Designing a Minibinder for the Ribonuclease P Protein

A phenylalanine sat on a helix of the target, its greasy ring in a neighborhood full of arginines and lysines. That target was the protein component of ribonuclease P, the enzyme that trims precursor tRNA, from Planctomycetia. Every structure and outcome here came from computer prediction, and none was measured.

The target sequence: MKPSNQPPPANQRFRAAMRVKRGVDFAVVFRVGKVAADESLVVHAIRNSLPHTQLGLSVSKKVGNAPVRNRWKRVIREAFRTSYAELPSGMRLIIRPRKGAMPDFHQVRRSLRRLAKRLGKQVGCHPERAGQSGN

The starting binder, 75 residues long: EFDYDDDFEDDEDELLFYLLAYDYYKAVKGSESEANISKNFKVLFKIFKKYKKEGLSKKEFIDKVKKEFQEYLKQ

Here is the predicted structure of the unmutated complex.
Amino acid sequence: MKPSNQPPPANQRFRAAMRVKRGVDFAVVFRVGKVAADESLVVHAIRNSLPHTQLGLSVSKKVGNAPVRNRWKRVIREAFRTSYAELPSGMRLIIRPRKGAMPDFHQVRRSLRRLAKRLGKQVGCHPERAGQSGN
Amino acid sequence: EFDYDDDFEDDEDELLFYLLAYDYYKAVKGSESEANISKNFKVLFKIFKKYKKEGLSKKEFIDKVKKEFQEYLKQ
Repeated sequence: MKPSNQPPPANQRFRAAMRVKRGVDFAVVFRVGKVAADESLVVHAIRNSLPHTQLGLSVSKKVGNAPVRNRWKRVIREAFRTSYAELPSGMRLIIRPRKGAMPDFHQVRRSLRRLAKRLGKQVGCHPERAGQSGN
Repeated sequence: EFDYDDDFEDDEDELLFYLLAYDYYKAVKGSESEANISKNFKVLFKIFKKYKKEGLSKKEFIDKVKKEFQEYLKQ
């Protein structure tokens, strides 16, 4: 949460919850992170030094053509955005689709919540956080 | 500008790339700027993609990528 009296603009809330942008952060998470998986997703995670959980995507060409990959990215981003108040804080997540899974929002959101909760325990993050949802 | 998230053919290639990138990062962290590390990751990725197209064995592929990357770093 920002320490100001003014709420952030609604269209910038996901950007403040933040993408993993740097290649070094991907490299570190893949090399030393904890991993959890189910039928839909593989999620890699480390504890970060930030108050917010971050999202990085890893959607290889093995999951399909460009429209399919773009749908996966949209679905995972939306699942993260709509769930982030419930996710453990202080993680850096990199999420990969499972081979053969469908980019279904309901299935992806359920998997993300379950796997992130499990990983939060493994990396020592808070099991819940009081989120500023922007109400 | 770092945009790897849909450029890999499969997960094994992506993990191999990040293993190589991590080895470089580990060798230069604390002595190299963040901006240069990011730039050099992009160069490593370009080299990686170039040799991936050549149909090399895994060992030959890794050796050529490392060799060309090290030559680049000497500049």

The binder began with an acidic loop that ran past target residues Ser58 to Lys62, and its first helix lay against the target helix bearing that phenylalanine, Phe30. Each mutant was made from, and compared with, the best design so far, called the parent sequence.

1. The first mutant changed aspartate 3 to asparagine and aspartate 5 to serine, both in the opening loop. Asp3 had no steady contact, while Asp5 formed a salt bridge with the target's Lys73. The mutant was predicted to be a better binder than the parent sequence, and both substitutions were kept. Ser5 packed on target Ser58 and Val59, Asn3 made no steady contact, and the binder's Glu14 came off Phe30. A small, neutral residue may have settled more easily against the target strand, though neither substitution was tested alone.

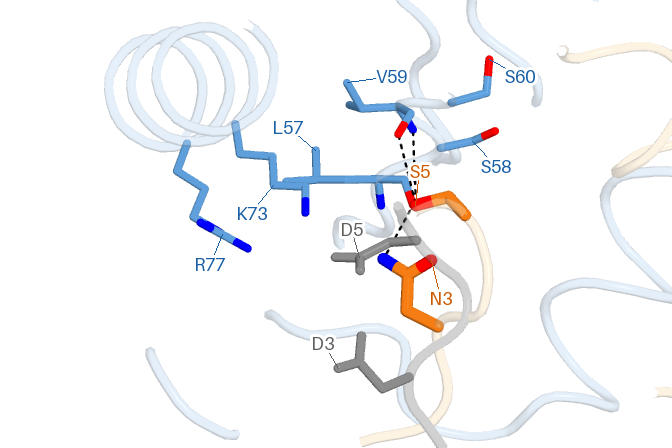
Aspartate 5 to serine and aspartate 3 to asparagine near target Ser58, Val59 and Lys73, with old side chains gray, new ones orange and target residues blue. Only one of the repeated predictions is pictured each time, with dashes for its possible hydrogen bonds; the discussion ignores those that don't recur across predictions.

2. Glutamate 1 to valine came with glutamate 34 to histidine and isoleucine 37 to threonine, the latter two in helix 2. On the target, Glu1 grazed Arg19 and Lys21, Glu34 formed a salt bridge with Arg22, and Ile37 brushed Val24. The trio was predicted to reduce affinity. Val1 only grazed Lys21, His34 hydrogen-bonded to Arg22, Thr37 had no steady contact, and the binder's Phe41 left Ala27. Weaker charge pairing and thinner packing could both have contributed.

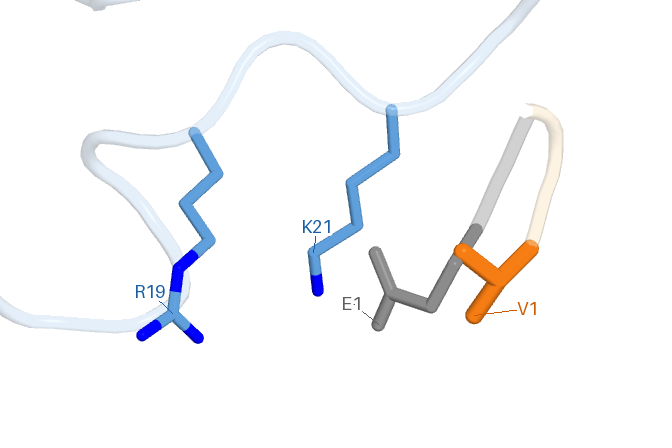
Glutamate 1 to valine, with target Arg19 and Lys21.

3. Helix 1 received aspartate 11 to glycine, tyrosine 18 to valine and leucine 19 to phenylalanine. Asp11 had engaged the target's Ser60, Lys62 and Arg96, Tyr18 lay on Phe26, Ala27 and Phe30, and Leu19 rested on Arg31. The modelled hold on the target was far looser than the parent's. No reliable pose emerged. Losing both a salt bridge and a large ring was a plausible cause, but the blame could not be divided.

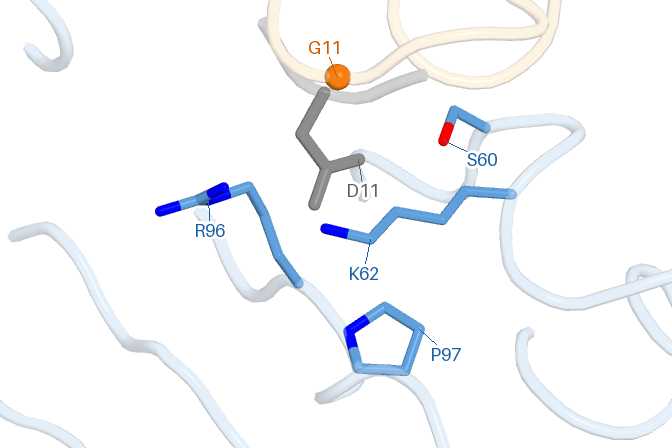
Aspartate 11 to glycine, overlaid on the parent's pose, with target Ser60, Lys62, Arg96 and Pro97.

4. This mutant changed glutamate 1 to lysine and aspartate 11 to lysine. Glu1 barely reached the target, whereas Asp11 hydrogen-bonded to its Ser60 and formed a salt bridge with its Arg96. The short version: much worse predicted binding. Lys1 had no steady contact, and Lys11 pressed a positive charge against Arg96. The binder's Asp6 also lost a salt bridge to target Arg69. Repulsion at position 11 was the likeliest explanation, although both substitutions added positive charge near a basic surface.

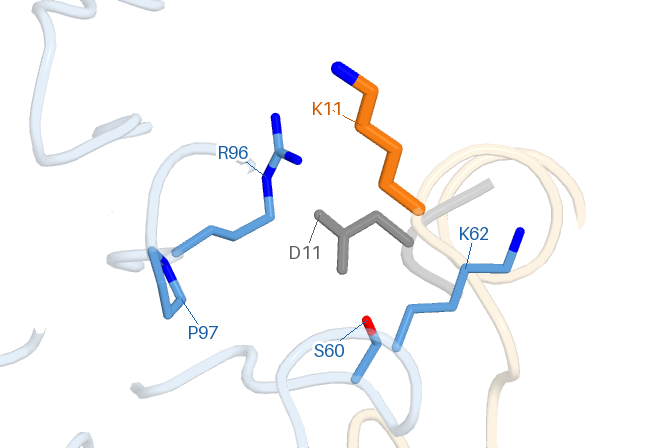
Aspartate 11 to lysine, with target Ser60, Lys62, Arg96 and Pro97.

5. Serine 5 to valine was paired with tyrosine 22 to valine. Ser5 sat on the target's Ser58 and Val59, and Tyr22, in helix 1, covered Ala27, Val28 and Arg31. With these installed, the design was expected to be a far inferior binder. It could not be placed with confidence. Valine probably lacked the reach of the tyrosine ring, but its branched shape might also have crowded position 5.

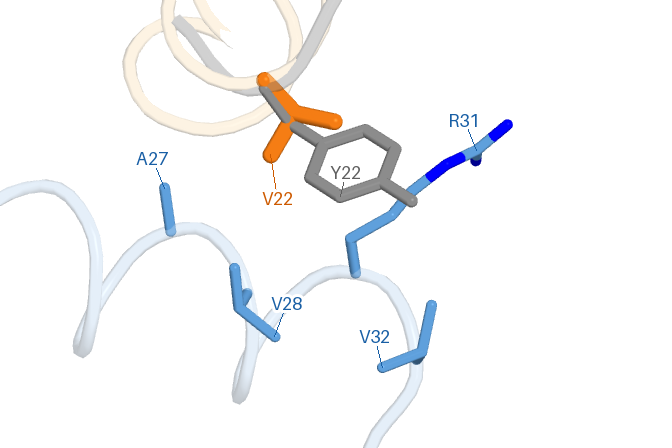
Tyrosine 22 to valine, with target Ala27, Val28, Arg31 and Val32.

6. Tyrosine 18 to lysine was made alone, replacing the ring that lay on the target's Phe26, Ala27 and Phe30. Predicted recognition of the target was far poorer than in the parent sequence. No dependable pose was found. This mutant isolated the importance of Tyr18: the hydrophobic patch apparently needed a broad ring, which a thin, charged chain could not imitate.

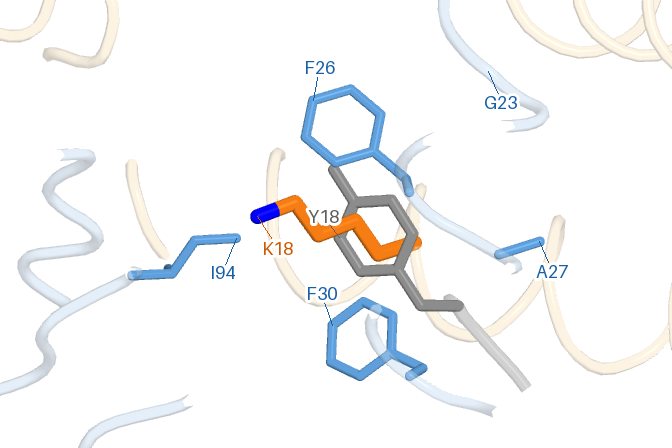
Tyrosine 18 to lysine, with target Gly23, Phe26, Ala27, Phe30 and Ile94.

7. Next came glutamate 1 to serine, tyrosine 18 to arginine and leucine 19 to phenylalanine. The old residues had, respectively, grazed the target's Arg19 and Lys21, covered its Phe30 patch and leaned on its Arg31. The mutant was modelled as a much worse binder. Ser1 hydrogen-bonded to the Lys21 backbone, and Arg18 and Phe19 kept their predecessors' partners, but the binder's Ser5, Asp6 and Phe41 lost contacts. Touching the same residues was evidently not enough, perhaps because arginine brought charge onto a nonpolar patch.

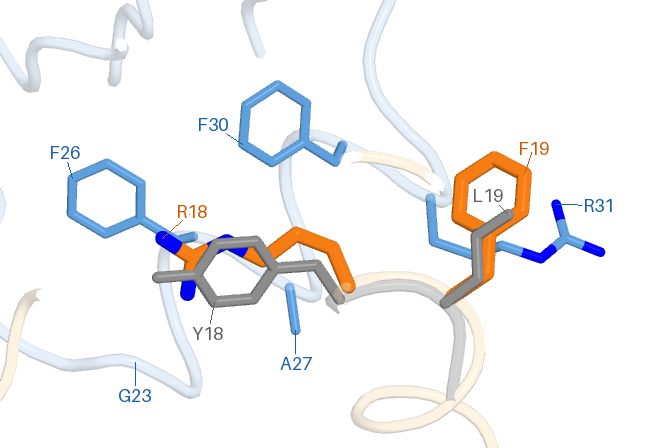
Tyrosine 18 to arginine and leucine 19 to phenylalanine, with target Phe26, Ala27, Phe30 and Arg31.

8. Three conservative substitutions were combined: glutamate 12 to aspartate, leucine 15 to isoleucine and phenylalanine 41 to methionine. Glu12 had no steady contact, Leu15 met the target's Phe30, and Phe41, in helix 2, packed on Gly23, Val24 and Ala27. Together they were predicted to lower affinity. Asp12 stayed clear and Ile15 still met Phe30, but Met41 missed Ala27. The flexible methionine may have filled that space less well, though the other changes could have mattered too.

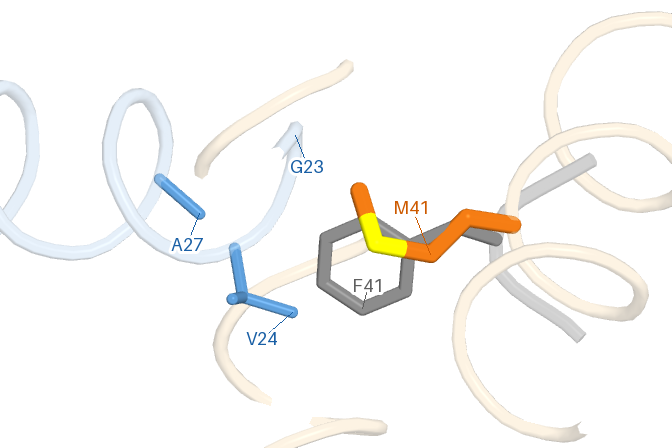
Phenylalanine 41 to methionine, with target Gly23, Val24 and Ala27.

9. This mutant carried phenylalanine 8 to glutamate, glutamate 14 to alanine and tyrosine 22 to proline. Phe8 shared a backbone hydrogen bond with the target's Lys61, Glu14 hydrogen-bonded to Ser58, and Tyr22 lay on Ala27, Val28 and Arg31. Its computed grip was much looser than the parent's. The complex had no trustworthy arrangement. Proline tends to disrupt helices and alanine has no side-chain hydrogen bond to offer, so there were several suspects.

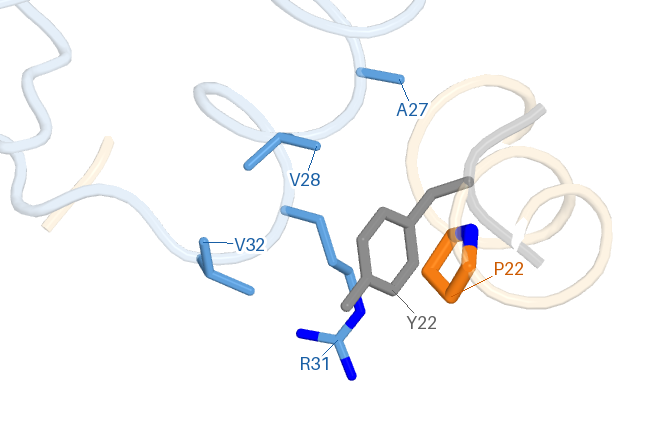
Tyrosine 22 to proline, overlaid on the parent's pose, with target Ala27, Val28, Arg31 and Val32.

10. Aspartate 10 to tyrosine altered the loop just before helix 1, where Asp10 rested against the target's Lys62. In short, predicted binding was far worse. No convincing pose remained. The bulky ring may not have fitted where the loop turned into the helix, or may have upset the turn itself.

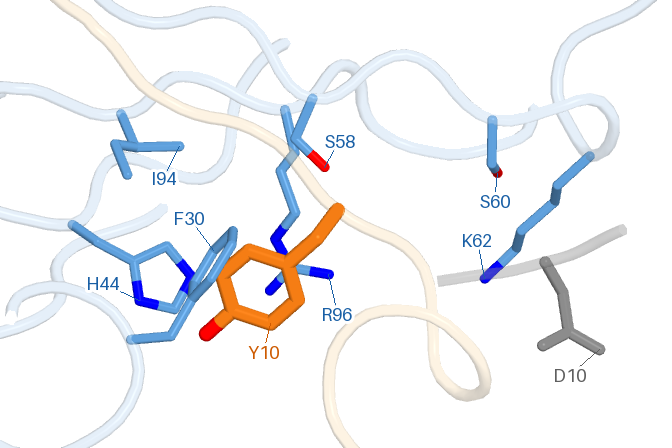
Aspartate 10 to tyrosine, overlaid on the parent's pose, with target residues including Ser60, Lys62 and Arg96.

11. Leucine 19 to aspartate changed the helix 1 residue that leaned on the target's Arg31. With it installed, the design was expected to be a superior binder, and it became the parent sequence. Asp19 formed a salt bridge and a backbone hydrogen bond with Arg31, and the binder's Asp23 gained a salt bridge to the same arginine. A polar partner seemed to suit Arg31 better than a greasy one.

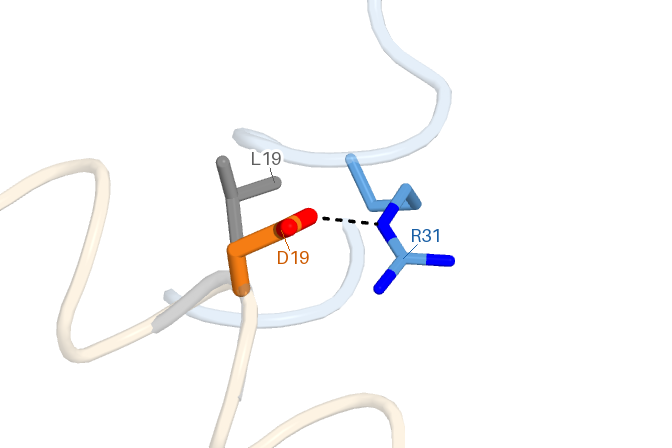
Leucine 19 to aspartate, with target Arg31.

12. Phenylalanine 8 to aspartate was joined by tyrosine 25 to phenylalanine. Phe8 bonded through its backbone to the target's Lys61, and Tyr25, in helix 1, packed on Val24 and Val28. Modelled recognition was much poorer than the parent's. The binder could not be positioned reliably. The old contacts did not explain this, since neither obviously required the atoms removed. The Phe8 ring may have shaped the loop, but a role for the Tyr25 hydroxyl was not excluded.

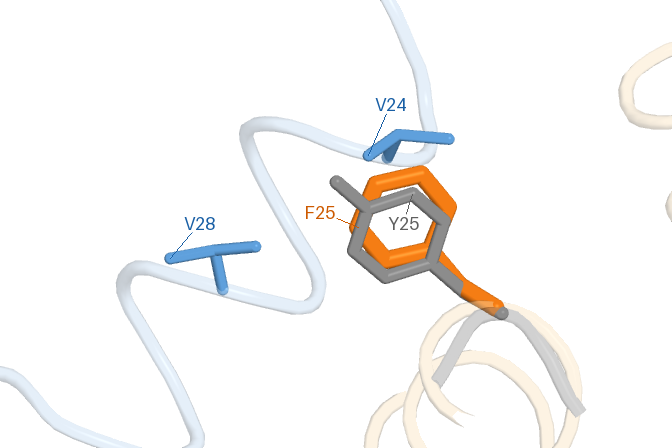
Tyrosine 25 to phenylalanine, overlaid on the parent's pose, with target Val24 and Val28.

13. Phenylalanine 61 to leucine fell in the binder's helix 3, at a position with no steady target contact. The mutant was predicted to be about as good a binder as the parent sequence, which was retained. Leu61 also stayed off the target, and presumably preserved enough hydrophobic bulk for the fold.

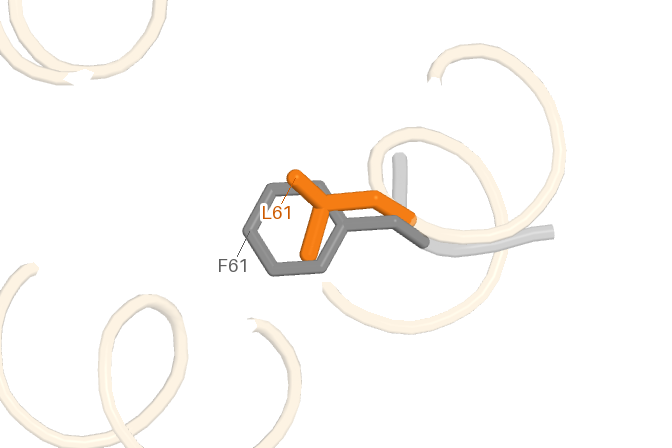
Phenylalanine 61 to leucine, with no target residue close enough to draw.

14. Aspartate 10 to serine accompanied aspartate 19 to asparagine. Asp10 by now only skimmed the target's Ser60 and Lys62, while Asp19 held Arg31. The pair was predicted to roughly preserve affinity, and the parent stayed. Ser10 skimmed the same residues, and Asn19 kept the backbone bond while replacing the salt bridge with a hydrogen bond. This suggested that small size mattered more than charge at position 10, and that hydrogen bonding could suffice at 19.

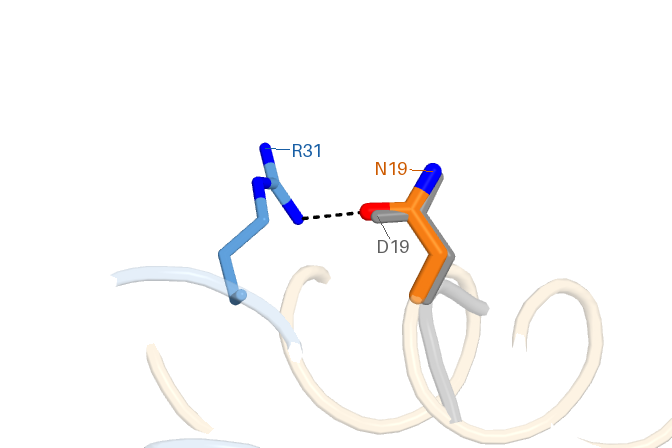
Aspartate 19 to asparagine, with target Arg31.

15. Asparagine 36 to lysine changed a helix 2 residue with no steady target contact. The modelled hold was neither appreciably firmer nor looser, so the parent was unchanged. Lys36 made no steady contact either, and its charge was probably too distant to trouble the basic site.

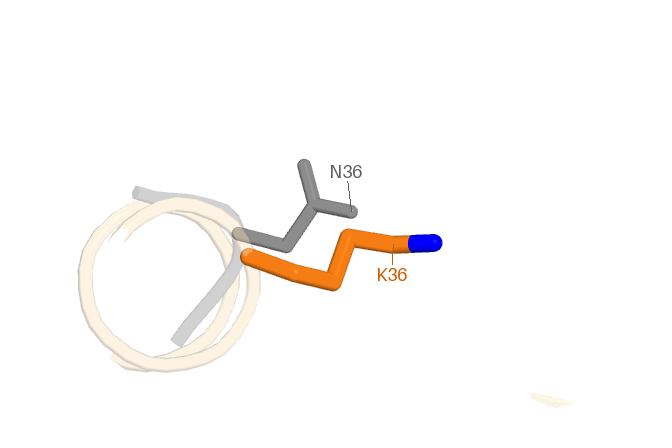
Asparagine 36 to lysine, with no target residue close enough to draw.

16. This mutant combined leucine 15 to phenylalanine, aspartate 19 to valine and serine 31 to threonine. Leu15 packed on the target's Phe30, Asp19 paired with its Arg31, and the binder's Ser31, in a loop, had no steady contact. The prediction, briefly: much worse binding. Phe15 reached His44 as well as Phe30, but Val19 and Thr31 made no steady contact. The binder's Asp23 lost Arg31, and Tyr18 lost Gly23. Abandoning Arg31 probably hurt, and the larger Phe15 may have nudged the helix.

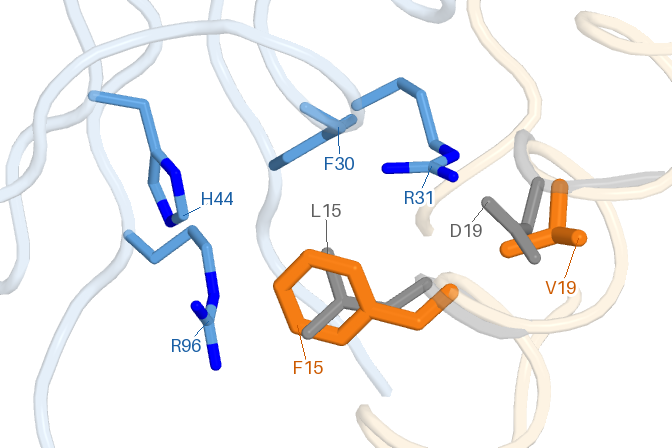
Leucine 15 to phenylalanine and aspartate 19 to valine, with target Phe30, Arg31, His44 and Arg96.

17. Aspartate 63 to glutamate lengthened a helix 3 side chain that had no steady target contact. The resulting design was expected to be an essentially equivalent binder, and it was not carried forward. Glu63 kept the same charge and likewise stayed off the interface.

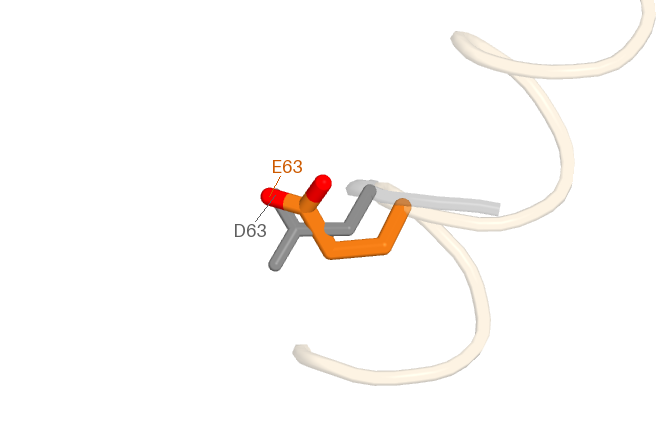
Aspartate 63 to glutamate, with no target residue close enough to draw.

18. Aspartate 7 to tyrosine came with asparagine 36 to lysine and lysine 58 to glutamate. Asp7, in the opening loop, grazed the target's Lys61, and the other two, in helices 2 and 3, had no steady contact. Predicted recognition improved over the parent sequence, and all three were kept. Tyr7 still only grazed Lys61, while Lys36 and Glu58 stayed clear. The binder's Glu9 gained packing on Lys61 and its Asp6 lost the Arg69 salt bridge. These contacts did not clearly explain the gain, though Lys36 had been neutral alone, hinting at Tyr7, Glu58 or the combination.

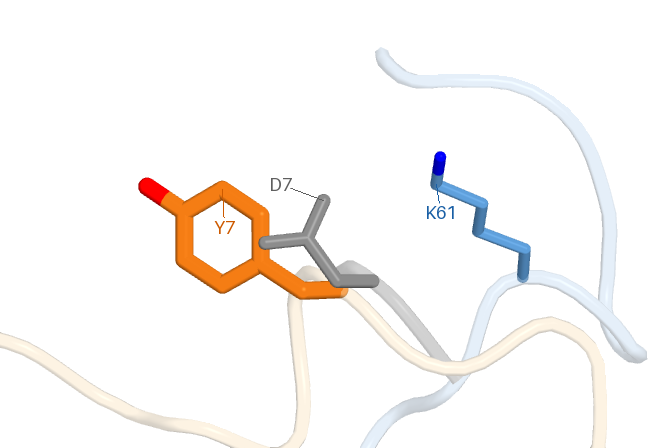
Aspartate 7 to tyrosine, with target Lys61.

That mutant was the best design overall. It differed from the start by Asn3, Ser5, Tyr7, Asp19, Lys36 and Glu58, had a confidently modelled interface, and was predicted to bind far better.

The final sequence: EFNYSDYFEDDEDELLFYDLAYDYYKAVKGSESEAKISKNFKVLFKIFKKYKKEGLSEKEFIDKVKKEFQEYLKQ

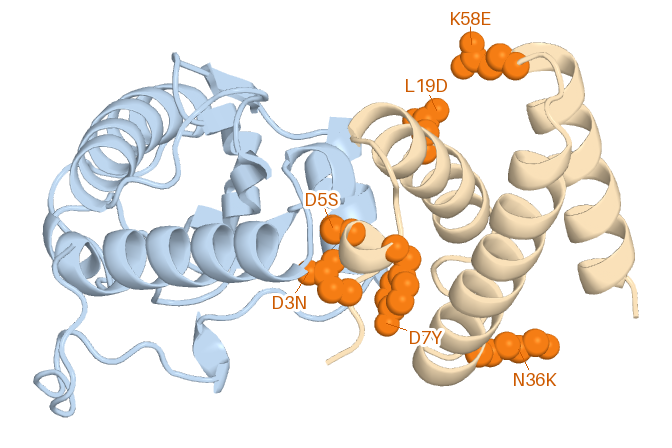
The final complex, with the target pale blue, the binder pale orange and side chains that differ from the start as orange spheres.

For this target, the predictions favored a hydrophobic center with acidic and polar edges. The binder's Tyr18 on target Phe26, Ala27 and Phe30 was the clearest requirement. Leu15, Tyr22, Tyr25 and Phe41 completed the cover over that target helix, and were best left alone, although they were only changed in combinations.

At the edges, the predictions favored aspartate or asparagine at binder position 19 for target Arg31, with acids at 11 for Arg96 and at 34 for Arg22. In the final loop, Asn3 bonded to the backbone of target Leu57, Ser5 packed on Ser58, Asp6 paired with Lys73, and Phe8 and Glu9 made backbone bonds to Lys61 and Lys62.

The changes to avoid, by these predictions, were positive charge at binder positions 11 and 18, bulk at 10, a greasy residue at 19 and, more tentatively, an acid at 8 or the loss of the ring at 22. Positions 36, 61 and 63, away from the interface, tolerated the substitutions tried.